# Changes to a minibinder against an SCP2 domain-containing protein

The target is an SCP2 domain-containing protein from Sulfolobaceae.

Target sequence: MKFPSLEWAQKLCAEINGINIDEIKSWNWNILFILKNVQNRNMKFKVNIKEGKCLGVEEGENLDADYVIEGEYSVWKSILLGELDLAVALLSGKLKLVNGDKLNLIRHIRAAVNIASIVRGRGITNDLEIL

Starting binder sequence: SKEKEEELEELLEEIDELYDDLEDIVMEAIRRRFSSNGSGNDNDEEDLEEMERKMERMARNFFRDLREEVLEKQ

Co-folded model of the target and the binder:
Amino acid sequence: MKFPSLEWAQKLCAEINGINIDEIKSWNWNILFILKNVQNRNMKFKVNIKEGKCLGVEEGENLDADYVIEGEYSVWKSILLGELDLAVALLSGKLKLVNGDKLNLIRHIRAAVNIASIVRGRGITNDLEIL
Amino acid sequence: SKEKEEELEELLEEIDELYDDLEDIVMEAIRRRFSSNGSGNDNDEEDLEEMERKMERMARNFFRDLREEVLEKQ
Repeated sequence: MKFPSLEWAQKLCAEINGINIDEIKSWNWNILFILKNVQNRNMKFKVNIKEGKCLGVEEGENLDADYVIEGEYSVWKSILLGELDLAVALLSGKLKLVNGDKLNLIRHIRAAVNIASIVRGRGITNDLEIL
Repeated sequence: SKEKEEELEELLEEIDELYDDLEDIVMEAIRRRFSSNGSGNDNDEEDLEEMERKMERMARNFFRDLREEVLEKQ
């Protein structure tokens, strides 16, 4: 399975659905992830979260979302592999909130960091072909 | 109004709590990285302290900007 790819993003979506944390049950927004310079092109994935469940993922060029988070492919790769913490990336500006409620993002950053750790511990990086 | 002032004060208090929480998260992450990669020499301790100061500065600036954005919306 290739990273980044729609197939991988759908796997992440499925892993999120396996997480049972009360804090995220109030999440009702969609998030557009922008990965810059993936083999000289930008890739965009929109994740739709309703009541803490990932309902689907879209890949495309003209997507709009409640939150838009952008970063270089190398940054996203480091976060995926656990080499860079998500909160560190946000504070250092390696991930940029292009659109969305910054305060609400910070309210939920600990839960996001925890989800990333849980998903990584469940082997979302297994059998990946990393570009 | 008095109600709006109380809501703003509560919001600013929440932001202070979020600052403390986020700072703890990032400092733990940094320390974990240096512990995993540590060679046991004195340069590692100095590099960790430098990174901690850098992250503290970044967190302060980030939250100062956040507080300003919140105040501008009032």

All structures and effects described here are computed predictions, and none has been checked by experiment.

## Ile15→Leu, Ile25→Thr, Arg33→Ala and Phe62→Tyr

On the binder's first helix, Ile15 lay against the target's Leu103, Ile25 against its Arg110, and Arg33 had no lasting partner. Phe62, on the second helix, sat among the target's Leu90, Leu91, Lys102 and Ile106. The mutant was predicted to leave the complex about as stable as before, and was not kept.

Leu15 still met Leu103, Thr25 hydrogen-bonded to Arg110, and Tyr62 retained its neighbours except Leu90, while binder Leu22 lost target Ile109. These changes may each have been tolerated, or may have offset one another.

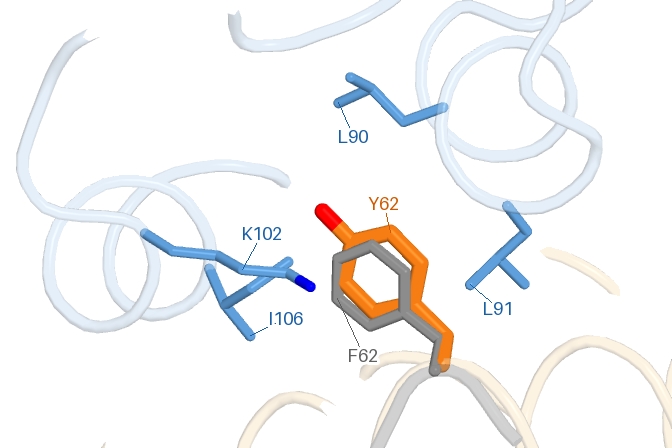
Phe62→Tyr beside target Leu90, Leu91, Lys102 and Ile106, with the old side chain gray, the new one orange and target residues blue. In every panel, a dashed line is a polar contact in that particular model; the text goes by what most predictions agree on, which may be fewer bonds.

## Glu14→Tyr, Ala29→Lys, Met58→Val and Phe62→Leu

Glu14 formed a salt bridge with the target's Arg107, Ala29 touched its Asp85, Met58 its Ser92, and Phe62 its hydrophobic patch around Leu91. Together the changes were predicted to destabilize the complex greatly. No reliable binding arrangement emerged; losing a charge pair and an aromatic ring could both have contributed.

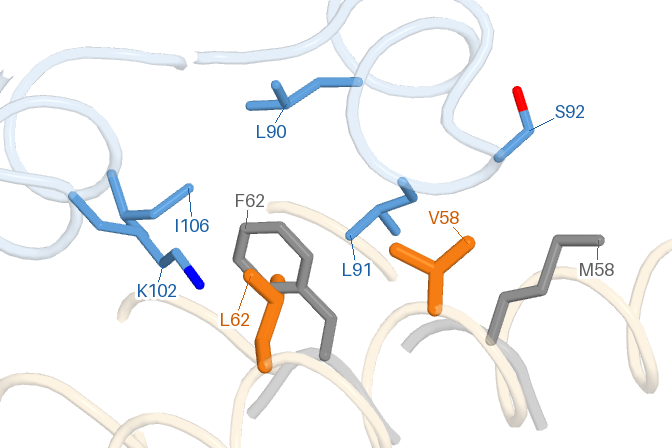
Phe62→Leu and Met58→Val, overlaid on the earlier pose, with target Leu90, Leu91, Ser92, Lys102 and Ile106.

## Leu22→Met

Leu22, midway along the first helix, contacted the target's Leu91 and Ile109. Methionine here was predicted to stabilize the complex, and this mutant became the best design so far. Met22 kept both partners and also reached Ala87 and Ile106. Its longer, unbranched side chain probably followed this nonpolar surface more closely.

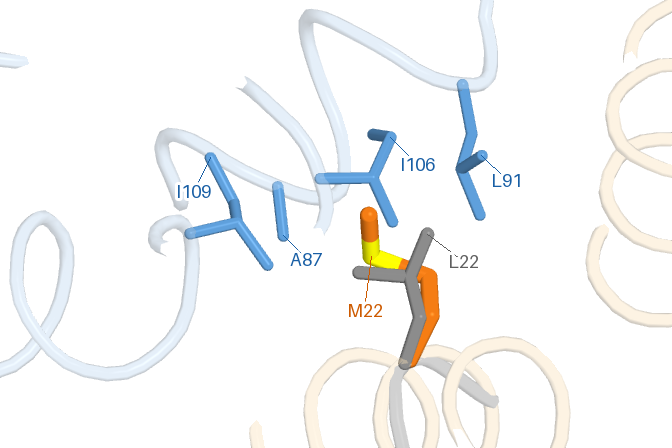
Leu22→Met among target Ala87, Leu91, Ile106 and Ile109.

## Glu14→Ile, Leu18→Ile, Met22→Tyr and Ile25→Gln

These residues ran along one face of the first helix: Glu14 met target Arg107, Leu18 met Ile106 and Arg107, Met22 lay in its nonpolar site, and Ile25 met Arg110. The prediction was a large destabilization, with no dependable pose. The salt bridge was removed and tyrosine may have crowded Met22's site, but the effects could not be separated.

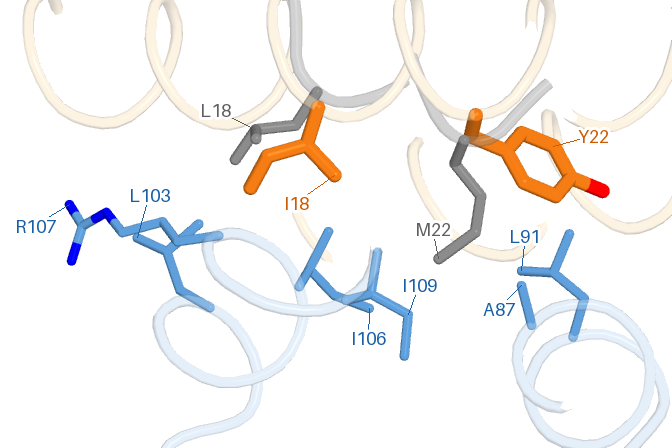
Leu18→Ile and Met22→Tyr, overlaid on the earlier pose, with target Ala87, Leu91, Leu103, Ile106, Arg107 and Ile109.

## Glu69→Asp

Near the end of the second helix, Glu69 paired with the target's Lys102. Shortening it made no appreciable difference to predicted stability, so glutamate stayed. Asp69 formed the same salt bridge, presumably because the flexible lysine could reach either acid.

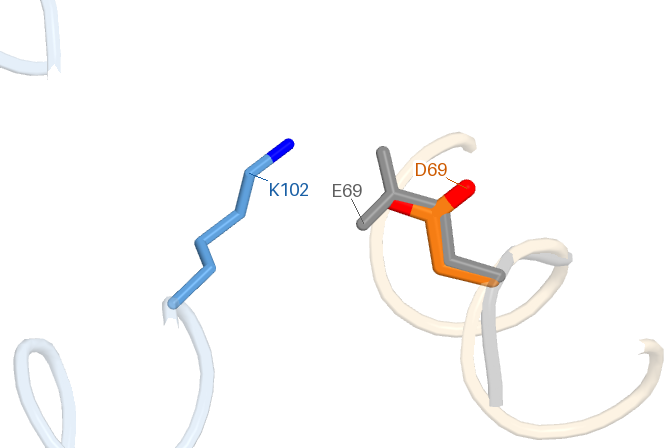
Glu69→Asp beside target Lys102.

## Glu14→Ser, Ala29→Val, Arg33→Gln and Met58→Ser

Glu14 engaged the target's Arg107, Ala29 its Asp85 and Met58 its Ser92, while Arg33 only grazed Glu83. This mutant was predicted to destabilize the complex severely and could not be placed with confidence. Serine offered neither the charge of Glu14 nor the nonpolar bulk of Met58, and either loss may have mattered.

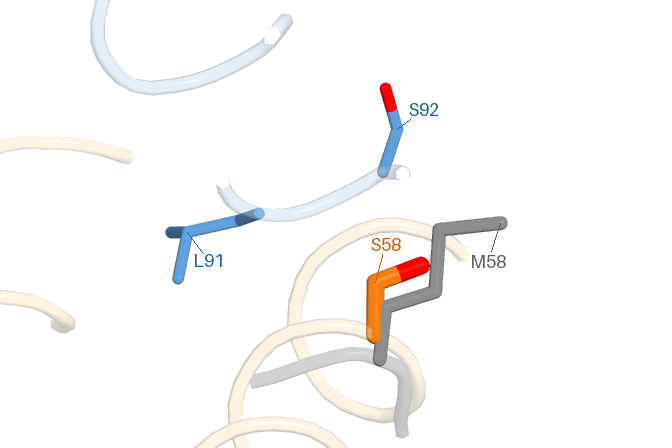
Met58→Ser with target Leu91 and Ser92.

## Phe62→Asn

The Phe62 ring lay among the target's Leu90, Leu91, Ile106 and Lys102. This single change was enough for a large predicted destabilization.

Asn62 held only Leu91. Binder Ala59 moved against Leu91, but Met22 lost Leu91 and Ile106, and the Glu69 bridge to Lys102 broke. A small polar amide evidently could not cover this patch, and the wider losses suggested that the ring helped seat both helices.

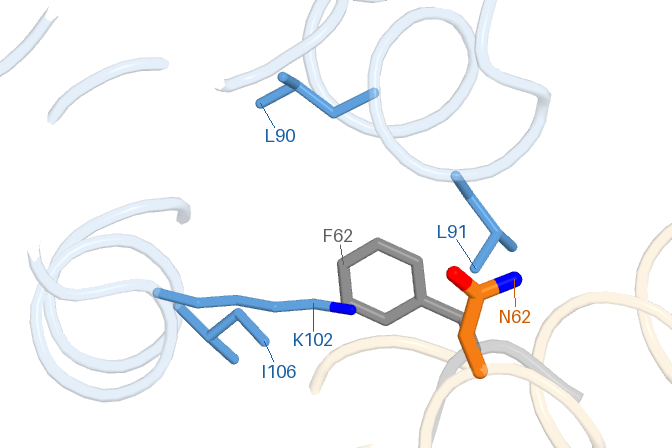
Phe62→Asn with target Leu90, Leu91, Lys102 and Ile106.

## Leu11→Asp, Glu14→Trp, Arg33→His and Ala59→Leu

Leu11 rested on the target's Leu103 and Glu14 paired with Arg107; Arg33 and Ala59 just brushed Glu83 and Leu91, respectively. The combination was predicted to destabilize the complex.

Trp14 lay against Arg107 without a salt bridge, Asp11 put a charge beside nonpolar Leu103, and His33 had no persistent contact. Leu59 gained a firmer hold on Leu91, apparently too little to compensate.

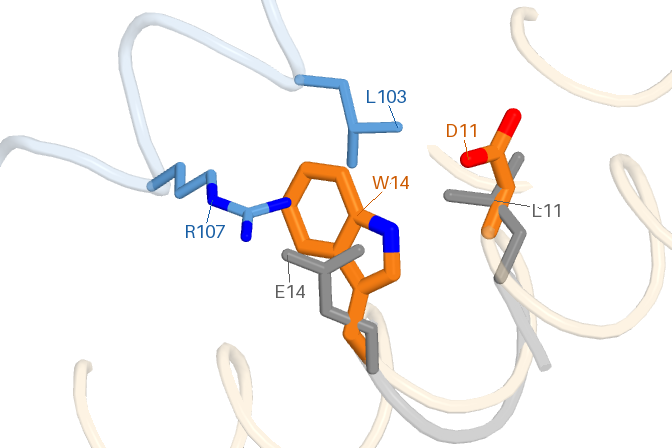
Leu11→Asp and Glu14→Trp with target Leu103 and Arg107.

## Glu14→Ala

Glu14 both lay along the target's Arg107 and paired with its charge. Trimming it to alanine was predicted to destabilize the complex sharply, leaving no trustworthy pose. Since alanine suits helices well, the likely cause was the lost interaction with Arg107. That loss could also have contributed in the earlier mutants that replaced Glu14.

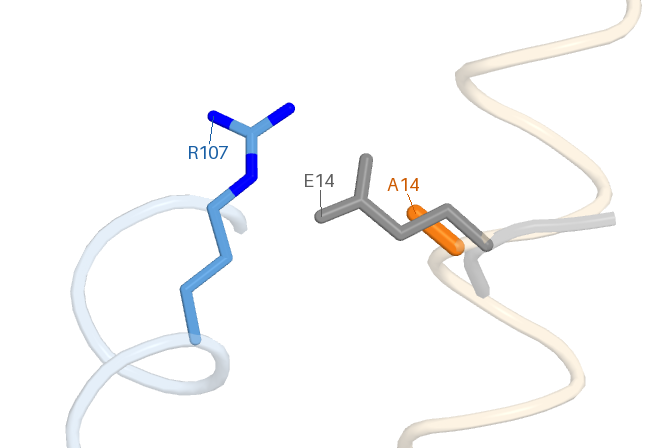
Glu14→Ala, overlaid on the earlier pose, with target Arg107.

## Glu13→Ala, Ile15→Val, Met58→Leu and Leu71→Ile

Ile15 contacted the target's Leu103 and Met58 its Ser92, whereas Glu13 and Leu71 had no regular partners. These changes were predicted to stabilize the complex, and all were carried forward with Met22 as the best design so far.

Leu58 stayed on Ser92, Val15 only skimmed Leu103, and Ala13 and Ile71 remained off the interface. Binder Leu11 lost Leu103 and Met22 lost Ile106. The contacts did not explain the gain, and no individual change could be credited.

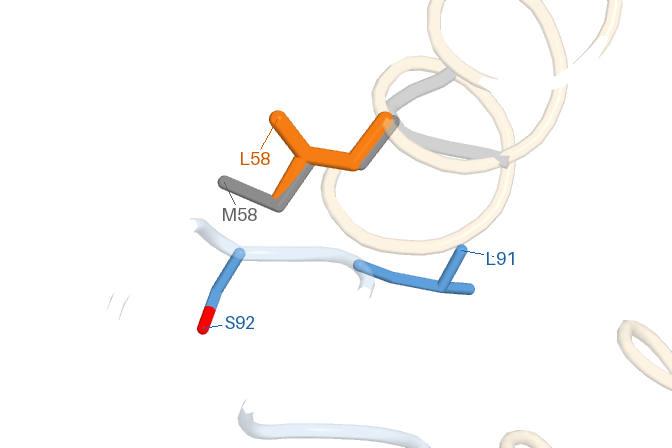
Met58→Leu with target Leu91 and Ser92.

## Val26→Ala, Ala29→Pro, Arg33→Gln and Leu58→Gly

Val26 nestled against the target's Ala87, Val88 and Leu91. Ala29 touched Asp85, Arg33 now rested on Glu83, and Leu58 met Ser92. A large destabilization was predicted.

Ala26 kept only Val88, Pro29 stayed on Asp85, Gln33 left Glu83, and Gly58 scarcely reached the target. Met22 lost its partners, though binder Ile25, Ile30 and Met55 found new ones. Smaller side chains, with proline and glycine inside helices, probably unsettled the packing.

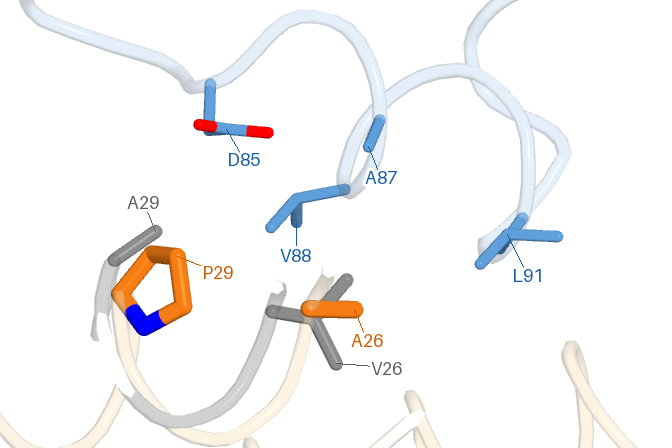
Val26→Ala and Ala29→Pro with target Asp85, Ala87, Val88 and Leu91.

## Glu14→Lys, Asp21→Glu, Phe63→Trp and Glu69→Asp

Glu14, Asp21 and Glu69 paired with the target's Arg107, Arg110 and Lys102, respectively, and Phe63 leaned on Ile106. The mutant was predicted to destabilize the complex heavily, and its position was uncertain. Lys14, a positive charge where Arg107 had faced an acid, was the strongest suspect; Asp69 alone had been tolerated earlier.

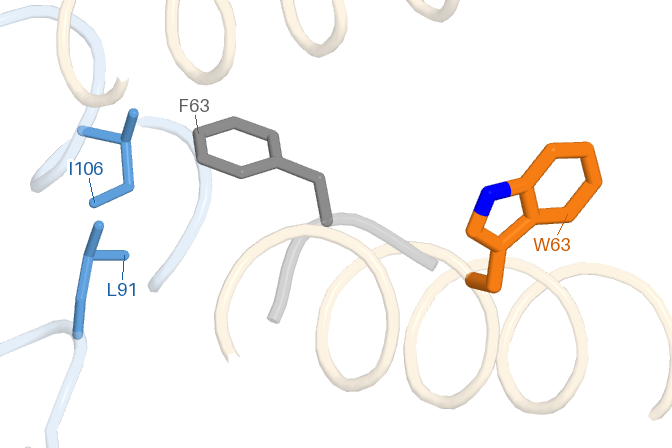
Phe63→Trp, overlaid on the earlier pose, with target Leu91 and Ile106.

## Glu14→Trp, Ile25→Met, Met55→Leu and Leu66→Ile

Glu14 and Ile25 met the target's Arg107 and Arg110. On the second helix, Met55 covered target Val88 and Leu91, and Leu66 covered Lys102 and Leu103. Here the predicted destabilization was large, with no convincing pose. An earlier Trp14 mutant had kept a pose, so the reshaped hydrophobic residues may have compounded the missing salt bridge.

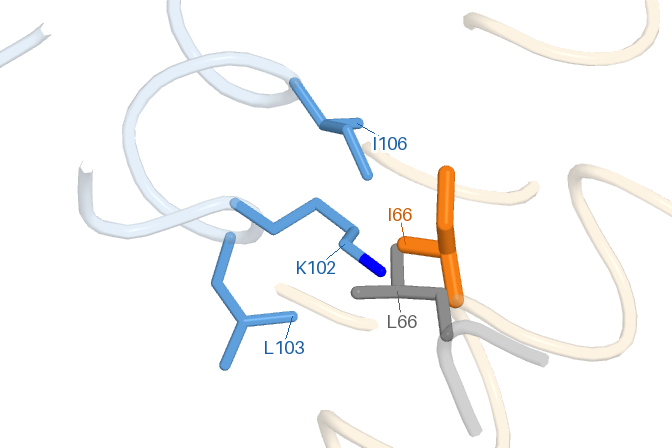
Leu66→Ile with target Lys102, Leu103 and Ile106.

## Asp44→Ala

Asp44, early in the second helix, had no sustained contact with the target. Predicted stability was essentially unchanged, and the change was not adopted. Ala44 also stayed clear, which probably explained its lack of effect, although binder Met22 regained target Ile106.

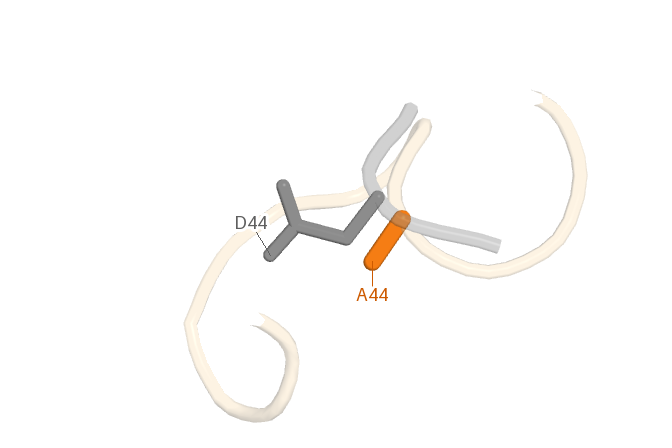
Asp44→Ala, with no target residue near enough to draw.

## Val15→Ile, Ile25→Asn, Ala59→Met and Leu66→Gly

Val15 and Ala59 lightly touched the target's Leu103 and Leu91, Ile25 lay on Arg110, and Leu66 spanned Lys102 and Leu103. This set was predicted to destabilize the complex substantially.

Ile15 and Met59 made firmer contacts, Asn25 stayed on Arg110, and binder Asp65 gained a bridge to Lys102. However, Gly66 hardly reached Lys102, Met22 lost Ala87, and Val26 lost Ala87 and Val88. Glycine plausibly left a gap and loosened the helix, though it was not tried alone.

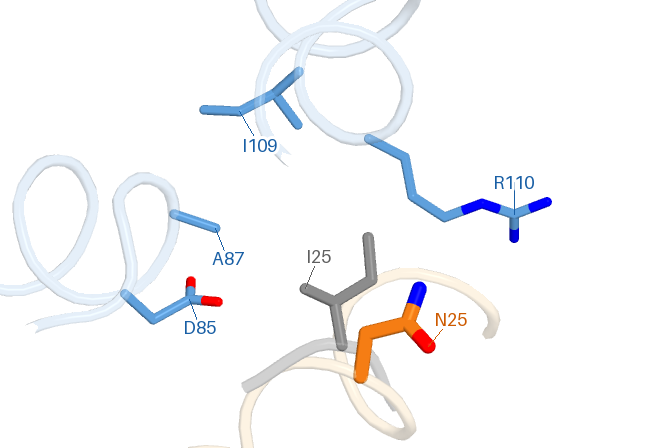
Ile25→Asn with target Asp85, Ala87, Ile109 and Arg110.

## Glu45→Arg

Glu45, on the second helix, had no consistent target partner. Reversing its charge was predicted neither to stabilize nor to destabilize the complex noticeably, and glutamate was retained. Arg45 remained off the interface, where charge seemed to matter little. Binder Met22 picked up Ile106 while Met55 lost Leu91.

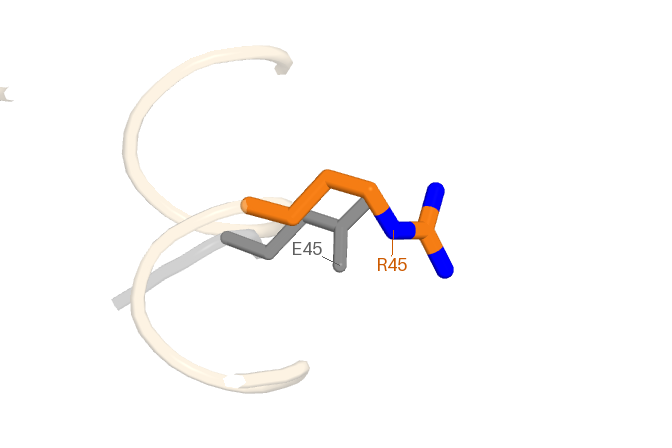
Glu45→Arg, with no target residue near enough to draw.

## Glu14→Gln, Asp21→Gln, Ile25→Gln and Val26→Leu

Glu14 and Asp21 paired with the target's Arg107 and Arg110, Ile25 also touched Arg110, and Val26 met Ala87, Val88 and Leu91. The changes were predicted to destabilize the complex greatly, and no credible pose was found. Glutamine can hydrogen-bond but carries no charge, so removing both salt bridges was a likely cause.

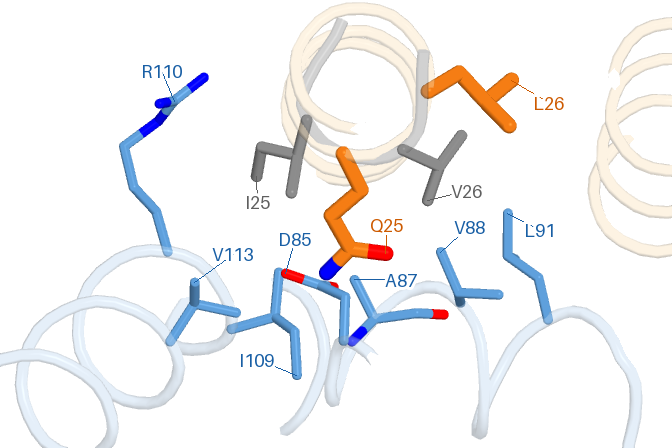
Ile25→Gln and Val26→Leu, overlaid on the earlier pose, with target Asp85, Ala87, Val88, Leu91, Ile109, Arg110 and Val113.

## Val26→Ala, Arg33→Ala, Arg60→Asp and Arg64→Pro

Val26 sat against the target's Ala87, Val88 and Leu91, and Arg33 against Glu83; Arg60 and Arg64 had no lasting partners. A severe destabilization was predicted, without a well-defined pose. Ala26 offered less nonpolar surface, and Pro64 may have distorted the helix carrying Phe62, Phe63 and Leu66.

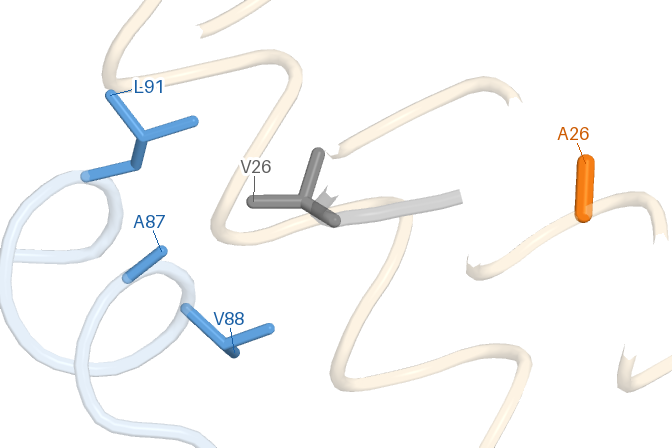
Val26→Ala, overlaid on the earlier pose, with target Ala87, Val88 and Leu91.

## Asp21→Trp

Asp21 formed a salt bridge with the target's Arg110. Tryptophan in its place was predicted to destabilize the complex strongly. Trp21 lay against Ile109 and Arg110, but the added surface apparently could not replace the charge pair, and its bulk may also have been awkward.

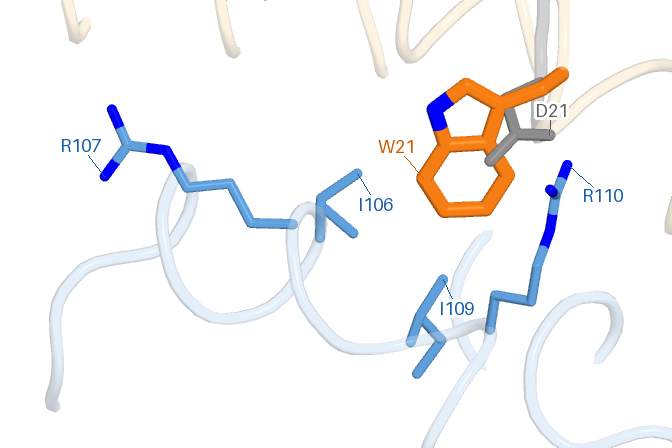
Asp21→Trp with target Ile106, Arg107, Ile109 and Arg110.

## What the target wants from a binder

The best design overall carried Glu13→Ala, Ile15→Val, Leu22→Met, Met58→Leu and Leu71→Ile. It was predicted to form a far more stable complex than the starting binder, with a confidently modelled interface.

Final binder sequence: SKEKEEELEELLAEVDELYDDMEDIVMEAIRRRFSSNGSGNDNDEEDLEEMERKMERLARNFFRDLREEVIEKQ

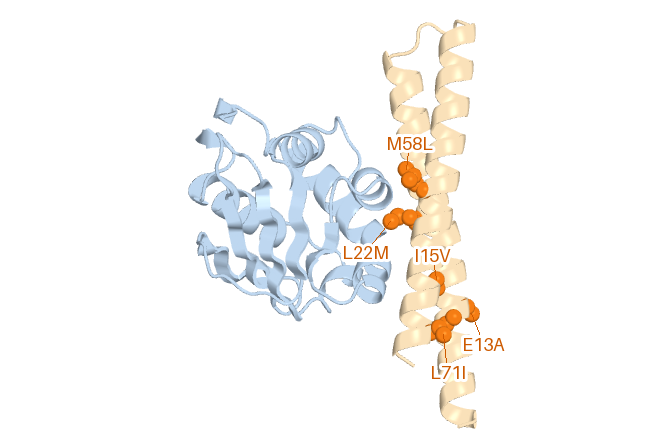
The final complex, with the target pale blue, the binder pale orange and side chains that differ from the start as orange spheres.

The predictions favor a hydrophobic centre over the target's Ala87, Val88, Leu90, Leu91, Ile106 and Ile109. Methionine was preferred to leucine at binder position 22. Position 62 appeared to need a large ring: asparagine was costly, while tyrosine was tolerated in one combination. Leu18, Val26, Met55, Leu58, Phe63 and Leu66 supplied further nonpolar packing, though their individual contributions were not isolated.

Around that centre, the predictions favor acids facing the target's basic residues. Glu14 against Arg107 and Asp21 against Arg110 had the clearest support, and either glutamate or aspartate at position 69 served for Lys102. Changes at positions 44 and 45, off the interface, made little difference.

The predictions argue against removing the charges at 14 or 21, even for extra packing, and against a small polar residue at 62. Less directly, they also disfavor shrinking Val26 and putting glycine or proline within either helix.